Engineer: The target is a nucleotidyltransferase from an unclassified Nitratiruptor.

Target sequence: MQQIIDTIVERFKNDSYLIILFGSYAAHKQHRDSNLDIYIVTKDNIFPNNWTQKSQIYLKYARKISDLQKIIPIDLIVHTQPMYKKFVELQSSFSKKIFQQGIVLWDAKLHKSG

Starting nanobody, numbered sequentially: QVQLQESGGGLVQAGGSLRLSCAASGYTSSIYGMGWYRQAPGKEREFVAAIPRDEGTSYADSVKGRFTISRDNAKNTVYLQMNSLKPEDTAVYYCAAARSYYNFSFYWGQGTQVTVSS

Analyst: Every structure and binding outcome here comes from computation rather than experiment.

Engineer: The binder's Pro52 rests against the target's Trp51, and its Arg99 forms a salt bridge with target Asp75. What's the verdict on P52S with R99K?

Analyst: Unfavourable, with far weaker predicted binding. No reliable bound arrangement emerges, so there are no new contacts to read. Losing proline's rigid ring may matter, but neither substitution is tested alone.

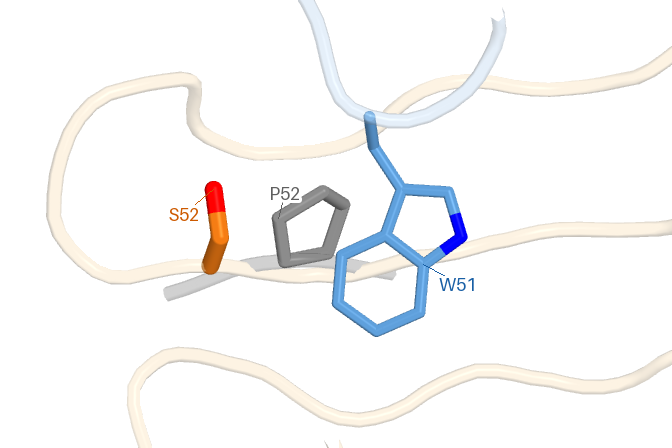
P52S beside target Trp51, with the old side chain gray, the new one orange and the target blue. In every panel, a dashed line is a polar contact in that particular model; the discussion ignores those that don't recur across predictions.

Engineer: Back on the starting design, Ala98 in CDR3 also touches target Trp51. Assess whether A98R damages binding.

Analyst: It does; predicted binding suffers. Arginine still meets Trp51, but brings its positive charge close to target Lys54, and the binder's Tyr101 stops packing against that lysine. Repulsion and crowding are plausible causes.

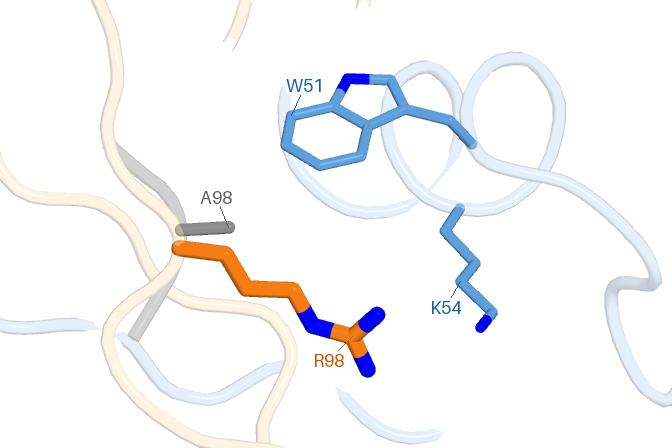
A98R with target Trp51 and Lys54.

Engineer: Binder Phe104 contacts target Trp51, Lys54 and Ser55, while binder Phe106 contacts Trp51, Ser55 and Tyr58. Would F104Y with F106V be a gain or a loss?

Analyst: A large predicted loss, with no convincing placement of the binder. An added hydroxyl could be hard to bury against this helix, and valine could leave a gap, but their effects can't be separated.

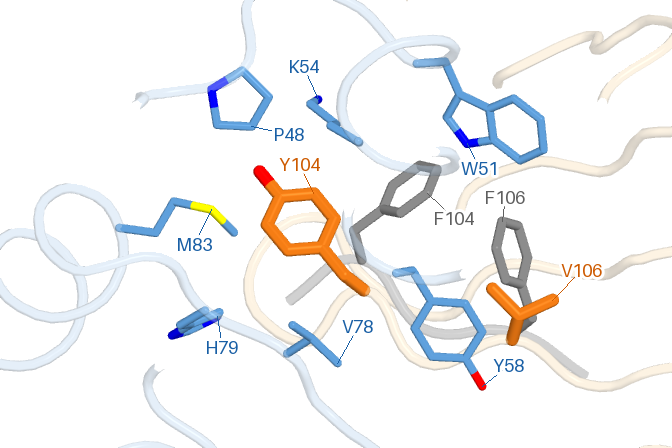
F104Y and F106V with target residues including Trp51, Lys54 and Tyr58.

Engineer: Binder Tyr101 lies against target Lys54 and hydrogen-bonds to it, and binder Asn103 touches target Ile77 and Phe94. Imagine a variant with only Y101W and N103L. How would its affinity compare?

Analyst: Predicted affinity is comparable, so the starting design remains our reference. Tryptophan reaches target Phe47 but loses the hydrogen bond, while leucine adds target Phe87. Extra nonpolar contact may roughly offset the lost bond.

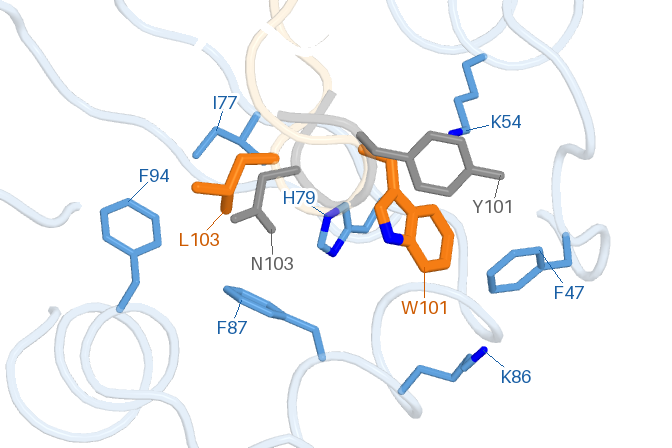
Y101W and N103L with target Phe47, Lys54, Ile77, Phe87 and Phe94.

Engineer: What's the verdict on Y101S alone, removing the ring that lies against target Lys54?

Analyst: Favourable: predicted binding improves, and this becomes the reference. Ser101 hydrogen-bonds to Lys54 through both backbone and side chain. Nearby, binder Asn103 gains a hydrogen bond to target His79, and binder Ser105 gains one to the backbone of target Leu76. The smaller residue probably lets CDR3 settle into a better fit.

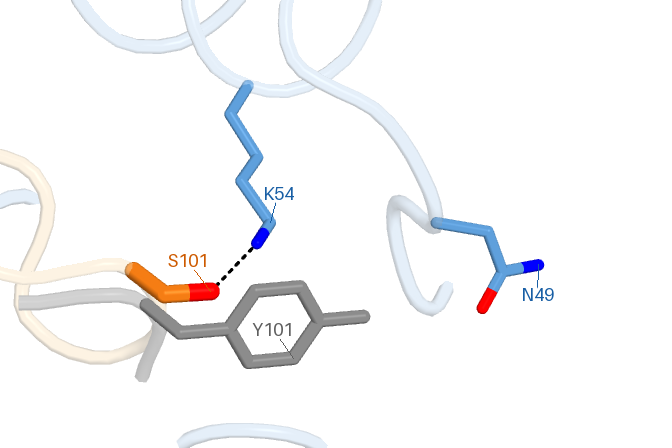
Y101S with target Asn49 and Lys54.

Engineer: Binder Tyr102 sits among target Phe47, His79, Met83, Lys86 and Phe87, with its backbone bonded to His79. Binder Phe104 still covers target Trp51, Lys54 and Ser55. Assess whether Y102P with F104H damages binding.

Analyst: It does; predicted binding suffers badly, and the complex can't be modelled with confidence. Proline restricts the backbone and lacks an amide hydrogen, while histidine is more polar than phenylalanine. Either could unsettle the loop.

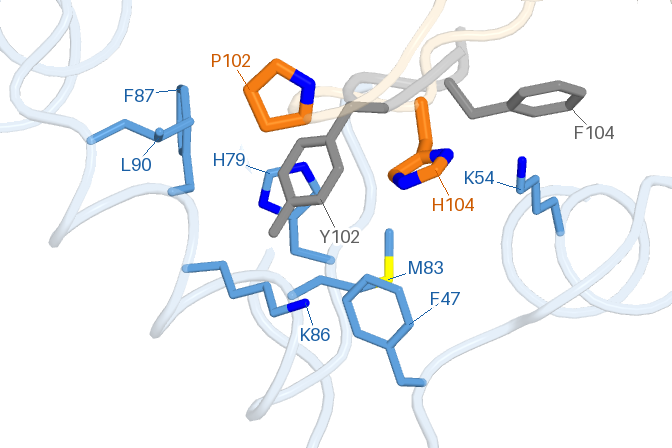
Y102P and F104H with target Phe47, Lys54, His79, Met83 and Phe87.

Engineer: Tyr32 in CDR1 leans on target Trp51, and binder Phe106 meets target Trp51, Ser55 and Tyr58. Would Y32K with F106W be a gain or a loss?

Analyst: A large loss in predicted binding. Lys32 finds no lasting partner. Trp106 extends to target Lys54, yet binder Ser101 loses both bonds to that lysine. Uncovering Trp51 and crowding the loop may both contribute.

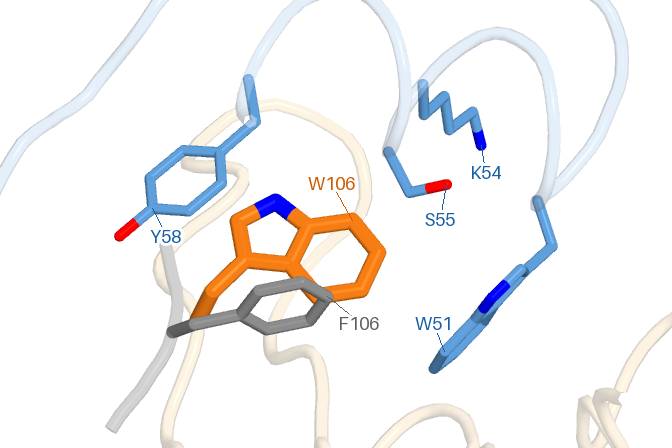
F106W with target Trp51, Lys54, Ser55 and Tyr58.

Engineer: The binder's Ser101 and Ser105 hydrogen-bond to target Lys54 and the Leu76 backbone, respectively. Imagine the reference with S101R and S105H. How would affinity compare?

Analyst: Lower predicted affinity than the reference. Arg101 keeps only the backbone bond to Lys54, and His105 touches target Asp75 instead of bonding to Leu76. Binder Tyr102 also loses its hold on target His79. The larger side chains seem to disturb a closely fitted set of hydrogen bonds.

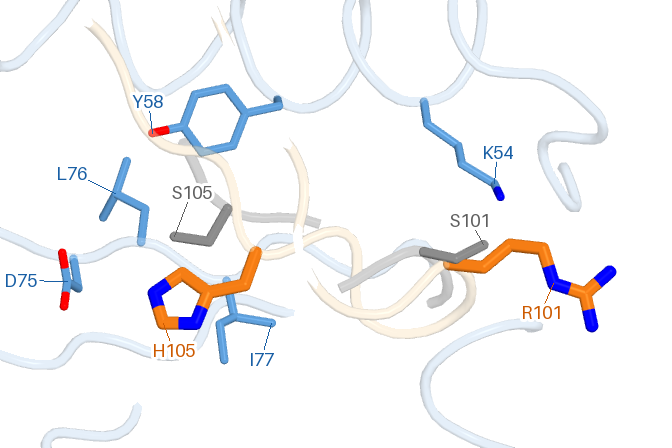
S101R and S105H with target Lys54, Asp75 and Leu76.

Engineer: Binder Tyr102 also hydrogen-bonds to the backbone of target Met83, and binder Phe106 still lies over target Trp51, Ser55 and Tyr58. What's the verdict on Y102F with F106L?

Analyst: Favourable: computed binding improves, and both are carried forward. Phe102 keeps the ring contacts without the Met83 bond. Leu106 leaves Ser55 but gains a backbone hydrogen bond to Tyr58, which binder Phe104 now touches too. Target Asp75 trades its salt bridge with binder Arg99 for contact with binder Tyr107. A closer fit around Tyr58 may explain the gain, though neither substitution can claim it alone.

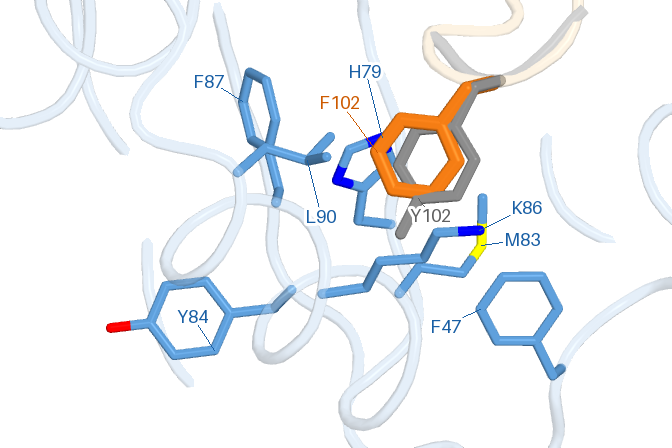
Y102F with target Phe47, His79, Met83, Lys86 and Phe87.

Engineer: Binder Gly35 only grazes target Trp51. Binder Asn103 touches target Ile77, Phe87 and Phe94 and bonds to His79. Assess whether G35N with N103R damages binding.

Analyst: It does; modelled binding falls sharply. Asn35 hydrogen-bonds to Trp51, but the binder's framework Tyr37 loses its own bond there. Arg103 retains only Phe94, and the binder's Ser101 and Ser105 each lose a bond. A long, charged side chain probably suits that largely nonpolar patch poorly, although Asn35 may share the blame.

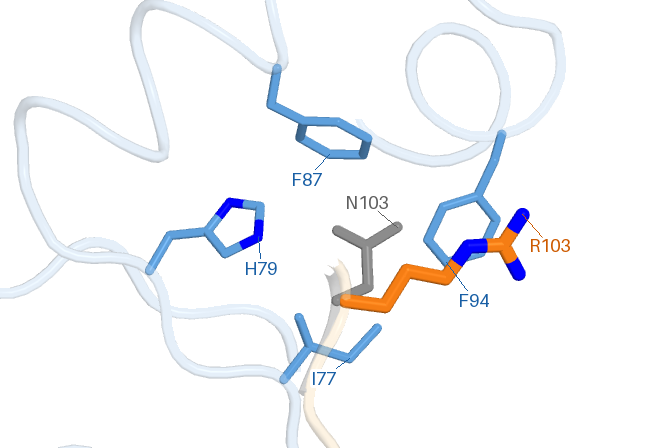
N103R with target Ile77, His79, Phe87 and Phe94.

Engineer: Binder Phe102 nestles among target Phe47, His79, Met83, Lys86 and Phe87. Would F102V be a gain or a loss?

Analyst: Neither one, by prediction, and the reference keeps phenylalanine. Valine gives up that packing but preserves the backbone hydrogen bond to His79. This suggests the backbone matters more here than the ring, despite the ring's many neighbours.

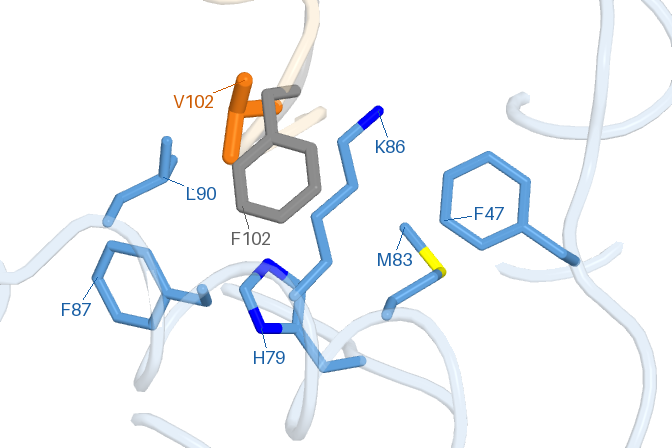
F102V with target Phe47, His79, Met83, Lys86 and Phe87.

Engineer: Binder Phe104 now contacts target Trp51, Lys54, Ser55 and Tyr58. Imagine F104R as the only difference. How would affinity compare?

Analyst: Far lower predicted affinity than the reference. Arginine keeps most of those neighbours but puts positive charge beside Lys54. Hydrogen bonds from binder Glu55 to target Trp51 and from binder Leu106 to target Tyr58 disappear. With the substitution isolated, the likely lesson is that this site prefers an uncharged, nonpolar ring.

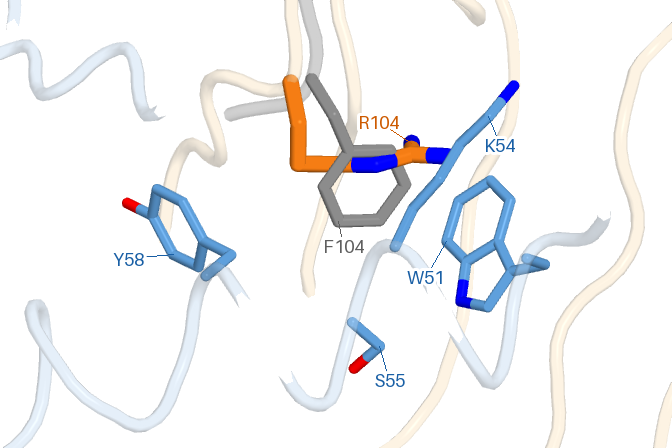
F104R with target Trp51, Lys54, Ser55 and Tyr58.

Engineer: In CDR1, Tyr32 rests on target Trp51 and Gly35 hardly reaches it. What's the verdict on Y32H with G35S?

Analyst: Unfavourable, with weaker predicted binding. Ser35 gains contact with Trp51, but His32 only brushes it, and the binder's Glu55 and Leu106 lose their interactions with it. The smaller, more polar ring may cover the tryptophan less well, though this pair alone can't establish that.

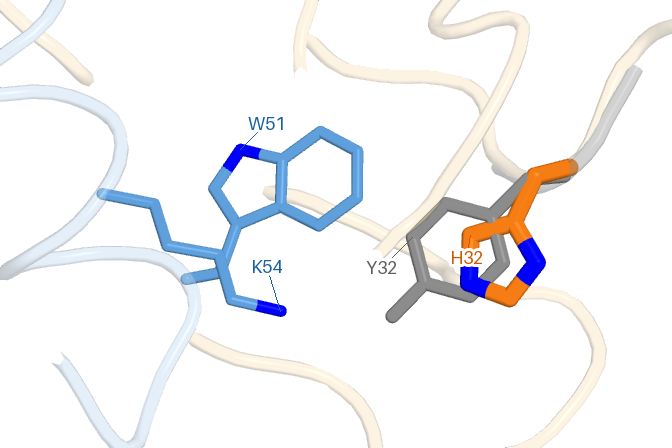
Y32H with target Trp51 and Lys54.

Engineer: Binder Glu55 touches target Asn50 and bonds to the Trp51 backbone. Binder Leu106 contacts target Trp51 and Tyr58. Assess whether E55D with L106Y damages binding.

Analyst: It does; binding is expected to suffer greatly, and no dependable complex emerges. Aspartate may be too short for the bond, or tyrosine too bulky for the site, but there are no contacts to settle it.

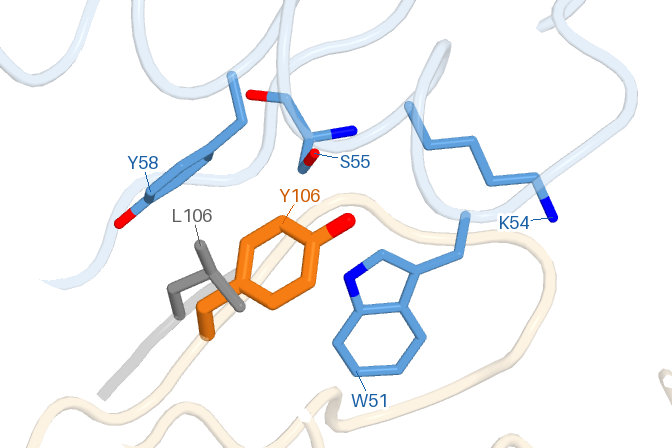
L106Y with target Trp51, Lys54, Ser55 and Tyr58.

Engineer: The binder's Ser101 and Ser105 still bond to target Lys54 and Leu76. Would S101Y with S105N be a gain or a loss?

Analyst: A predicted loss. Tyr101 packs against target Phe47, Lys54 and Met83 and bonds to the Pro48 backbone, but lacks serine's side-chain bond to Lys54. Asn105 touches target Tyr58 and bonds to Asp75 instead of Leu76. The added contacts apparently don't replace the fit of the serines.

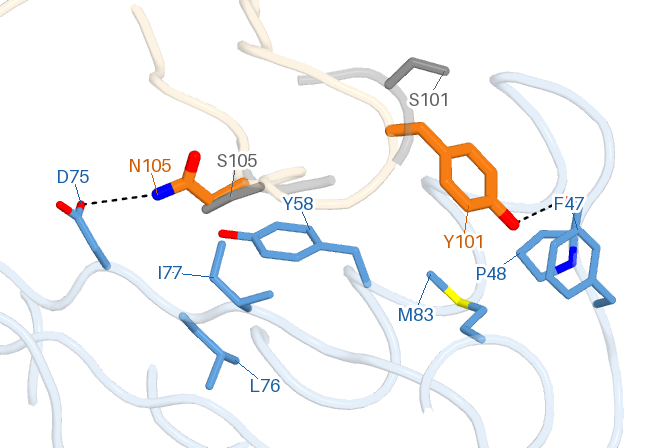
S101Y and S105N with target Phe47, Pro48, Tyr58, Asp75 and Leu76.

Engineer: Binder Asn103 bonds to target His79 beside Ile77, and binder Phe104 spans the target helix from Trp51 to Tyr58. Imagine a variant with N103G and F104I. How would affinity compare?

Analyst: Much lower predicted affinity. Gly103 scarcely meets the target, while Ile104 leaves Trp51 and reaches target Ile57, Val78 and Met83. Binder Tyr32 also loses Trp51, and binder Ser101 loses its bonds to target Lys54. The loop appears to shift, perhaps through glycine's flexibility, isoleucine's shape or both.

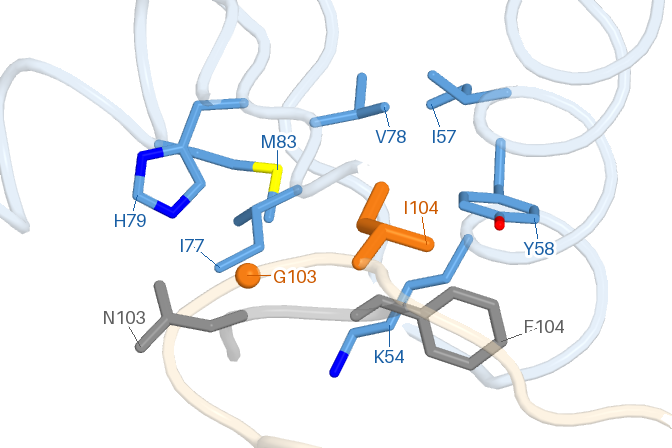
N103G and F104I with target Lys54, Ile57, Tyr58, Val78 and His79.

Engineer: Binder Gly35 skims target Trp51, and binder Ser58 skims target Trp51 and Thr52. What's the verdict on G35S with S58T?

Analyst: Neutral. Predicted binding is about unchanged, and neither is kept. Ser35 packs against Trp51, Thr58 stays peripheral, and binder Glu55 loses its bond to Trp51. Serine seems tolerable here, which points toward Y32H as the likelier problem in the earlier pair.

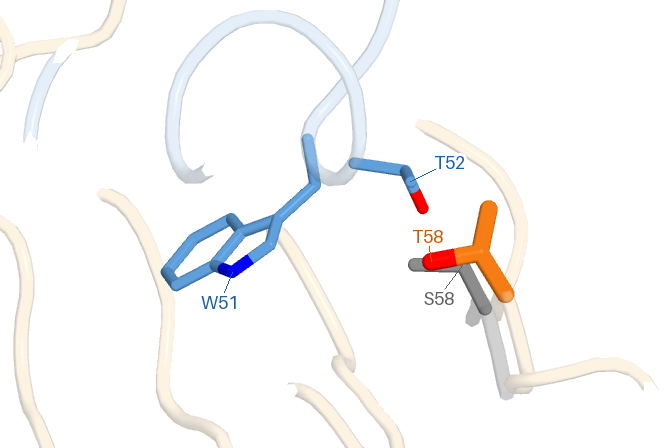
S58T with target Trp51 and Thr52.

Engineer: Binder Gly56 has no persistent target contact, and binder Ala98 touches target Trp51. Assess whether G56P with A98V damages binding.

Analyst: It doesn't; predicted binding improves, and both join the reference. Pro56 still has no steady partner, and Val98 still meets Trp51. Binder Leu106 exchanges target Trp51 for Leu59, and some packing is lost elsewhere. The contacts don't clearly explain the gain. Valine may fill space better without arginine's charge, or proline may stiffen CDR2.

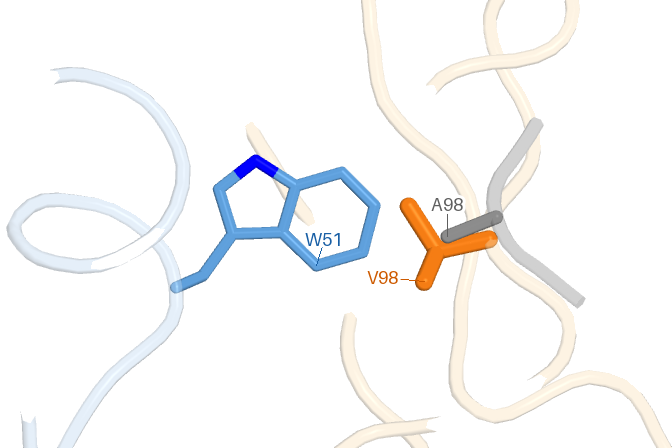
A98V with target Trp51.

Engineer: Binder Asn103 now touches target Ile77 and Phe94 and hydrogen-bonds to His79. Would N103S be a gain or a loss?

Analyst: A predicted loss, so asparagine stays. Serine keeps only Ile77. Target Lys54 gains a salt bridge with binder Glu55 but loses its bond to the side chain of binder Ser101. Serine is probably too short to span the site that Asn103 occupies.

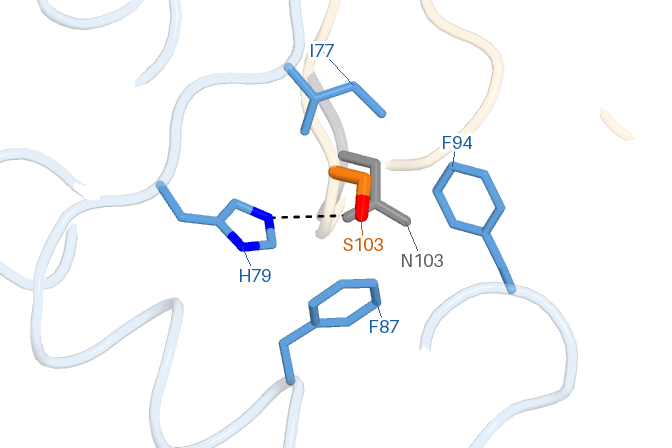
N103S with target Ile77, His79, Phe87 and Phe94.

Engineer: Which design is best overall?

Analyst: The one carrying G56P, A98V, Y101S, Y102F and F106L. Its predicted binding is far better than the starting design's, and its interface is modelled with confidence.

Final sequence: QVQLQESGGGLVQAGGSLRLSCAASGYTSSIYGMGWYRQAPGKEREFVAAIPRDEPTSYADSVKGRFTISRDNAKNTVYLQMNSLKPEDTAVYYCAAVRSSFNFSLYWGQGTQVTVSS

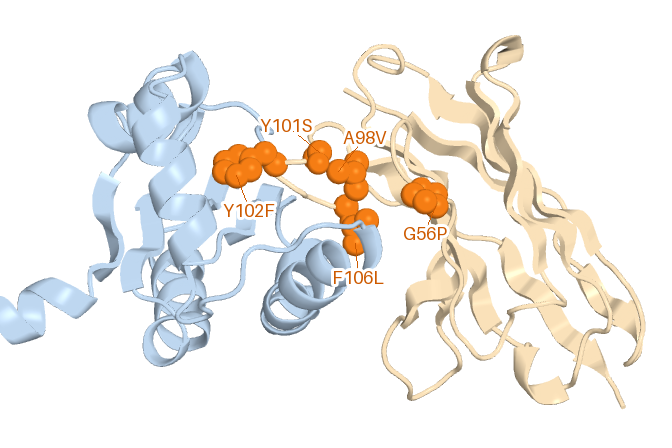
The whole final complex, with the target pale blue, the binder pale orange and the side chains that differ from the start as orange spheres.

Engineer: What does this target want from a binder?

Analyst: The predictions favor surrounding target Trp51 with aromatic and compact nonpolar side chains, here the binder's Tyr32, Phe47, Ala50, Pro52, Val98 and Phe104, with hydrogen bonds from Tyr37 and Glu55. The framework also pairs Glu44 with target Arg63 and Trp108 with target Leu59, though no variant tests those contacts.

In CDR3, they favor a small hydrogen-bonding serine at 101, phenylalanine at 104, and enough reach at 103 to meet target Ile77 and Phe94. Asparagine supplies that reach, and leucine is tolerated in one paired variant. Position 102 accepts phenylalanine or valine, both keeping the backbone bond to target His79. Support for the binder's Pro56, Val98, Ser105 and Leu106 comes only from paired substitutions.

The predictions argue against arginine at binder positions 98 and 104, close to target Lys54, and against shortening binder Asn103. Less directly, they disfavor replacing binder Tyr32 with lysine or histidine, or enlarging both CDR3 serines at 101 and 105, even when that adds contacts.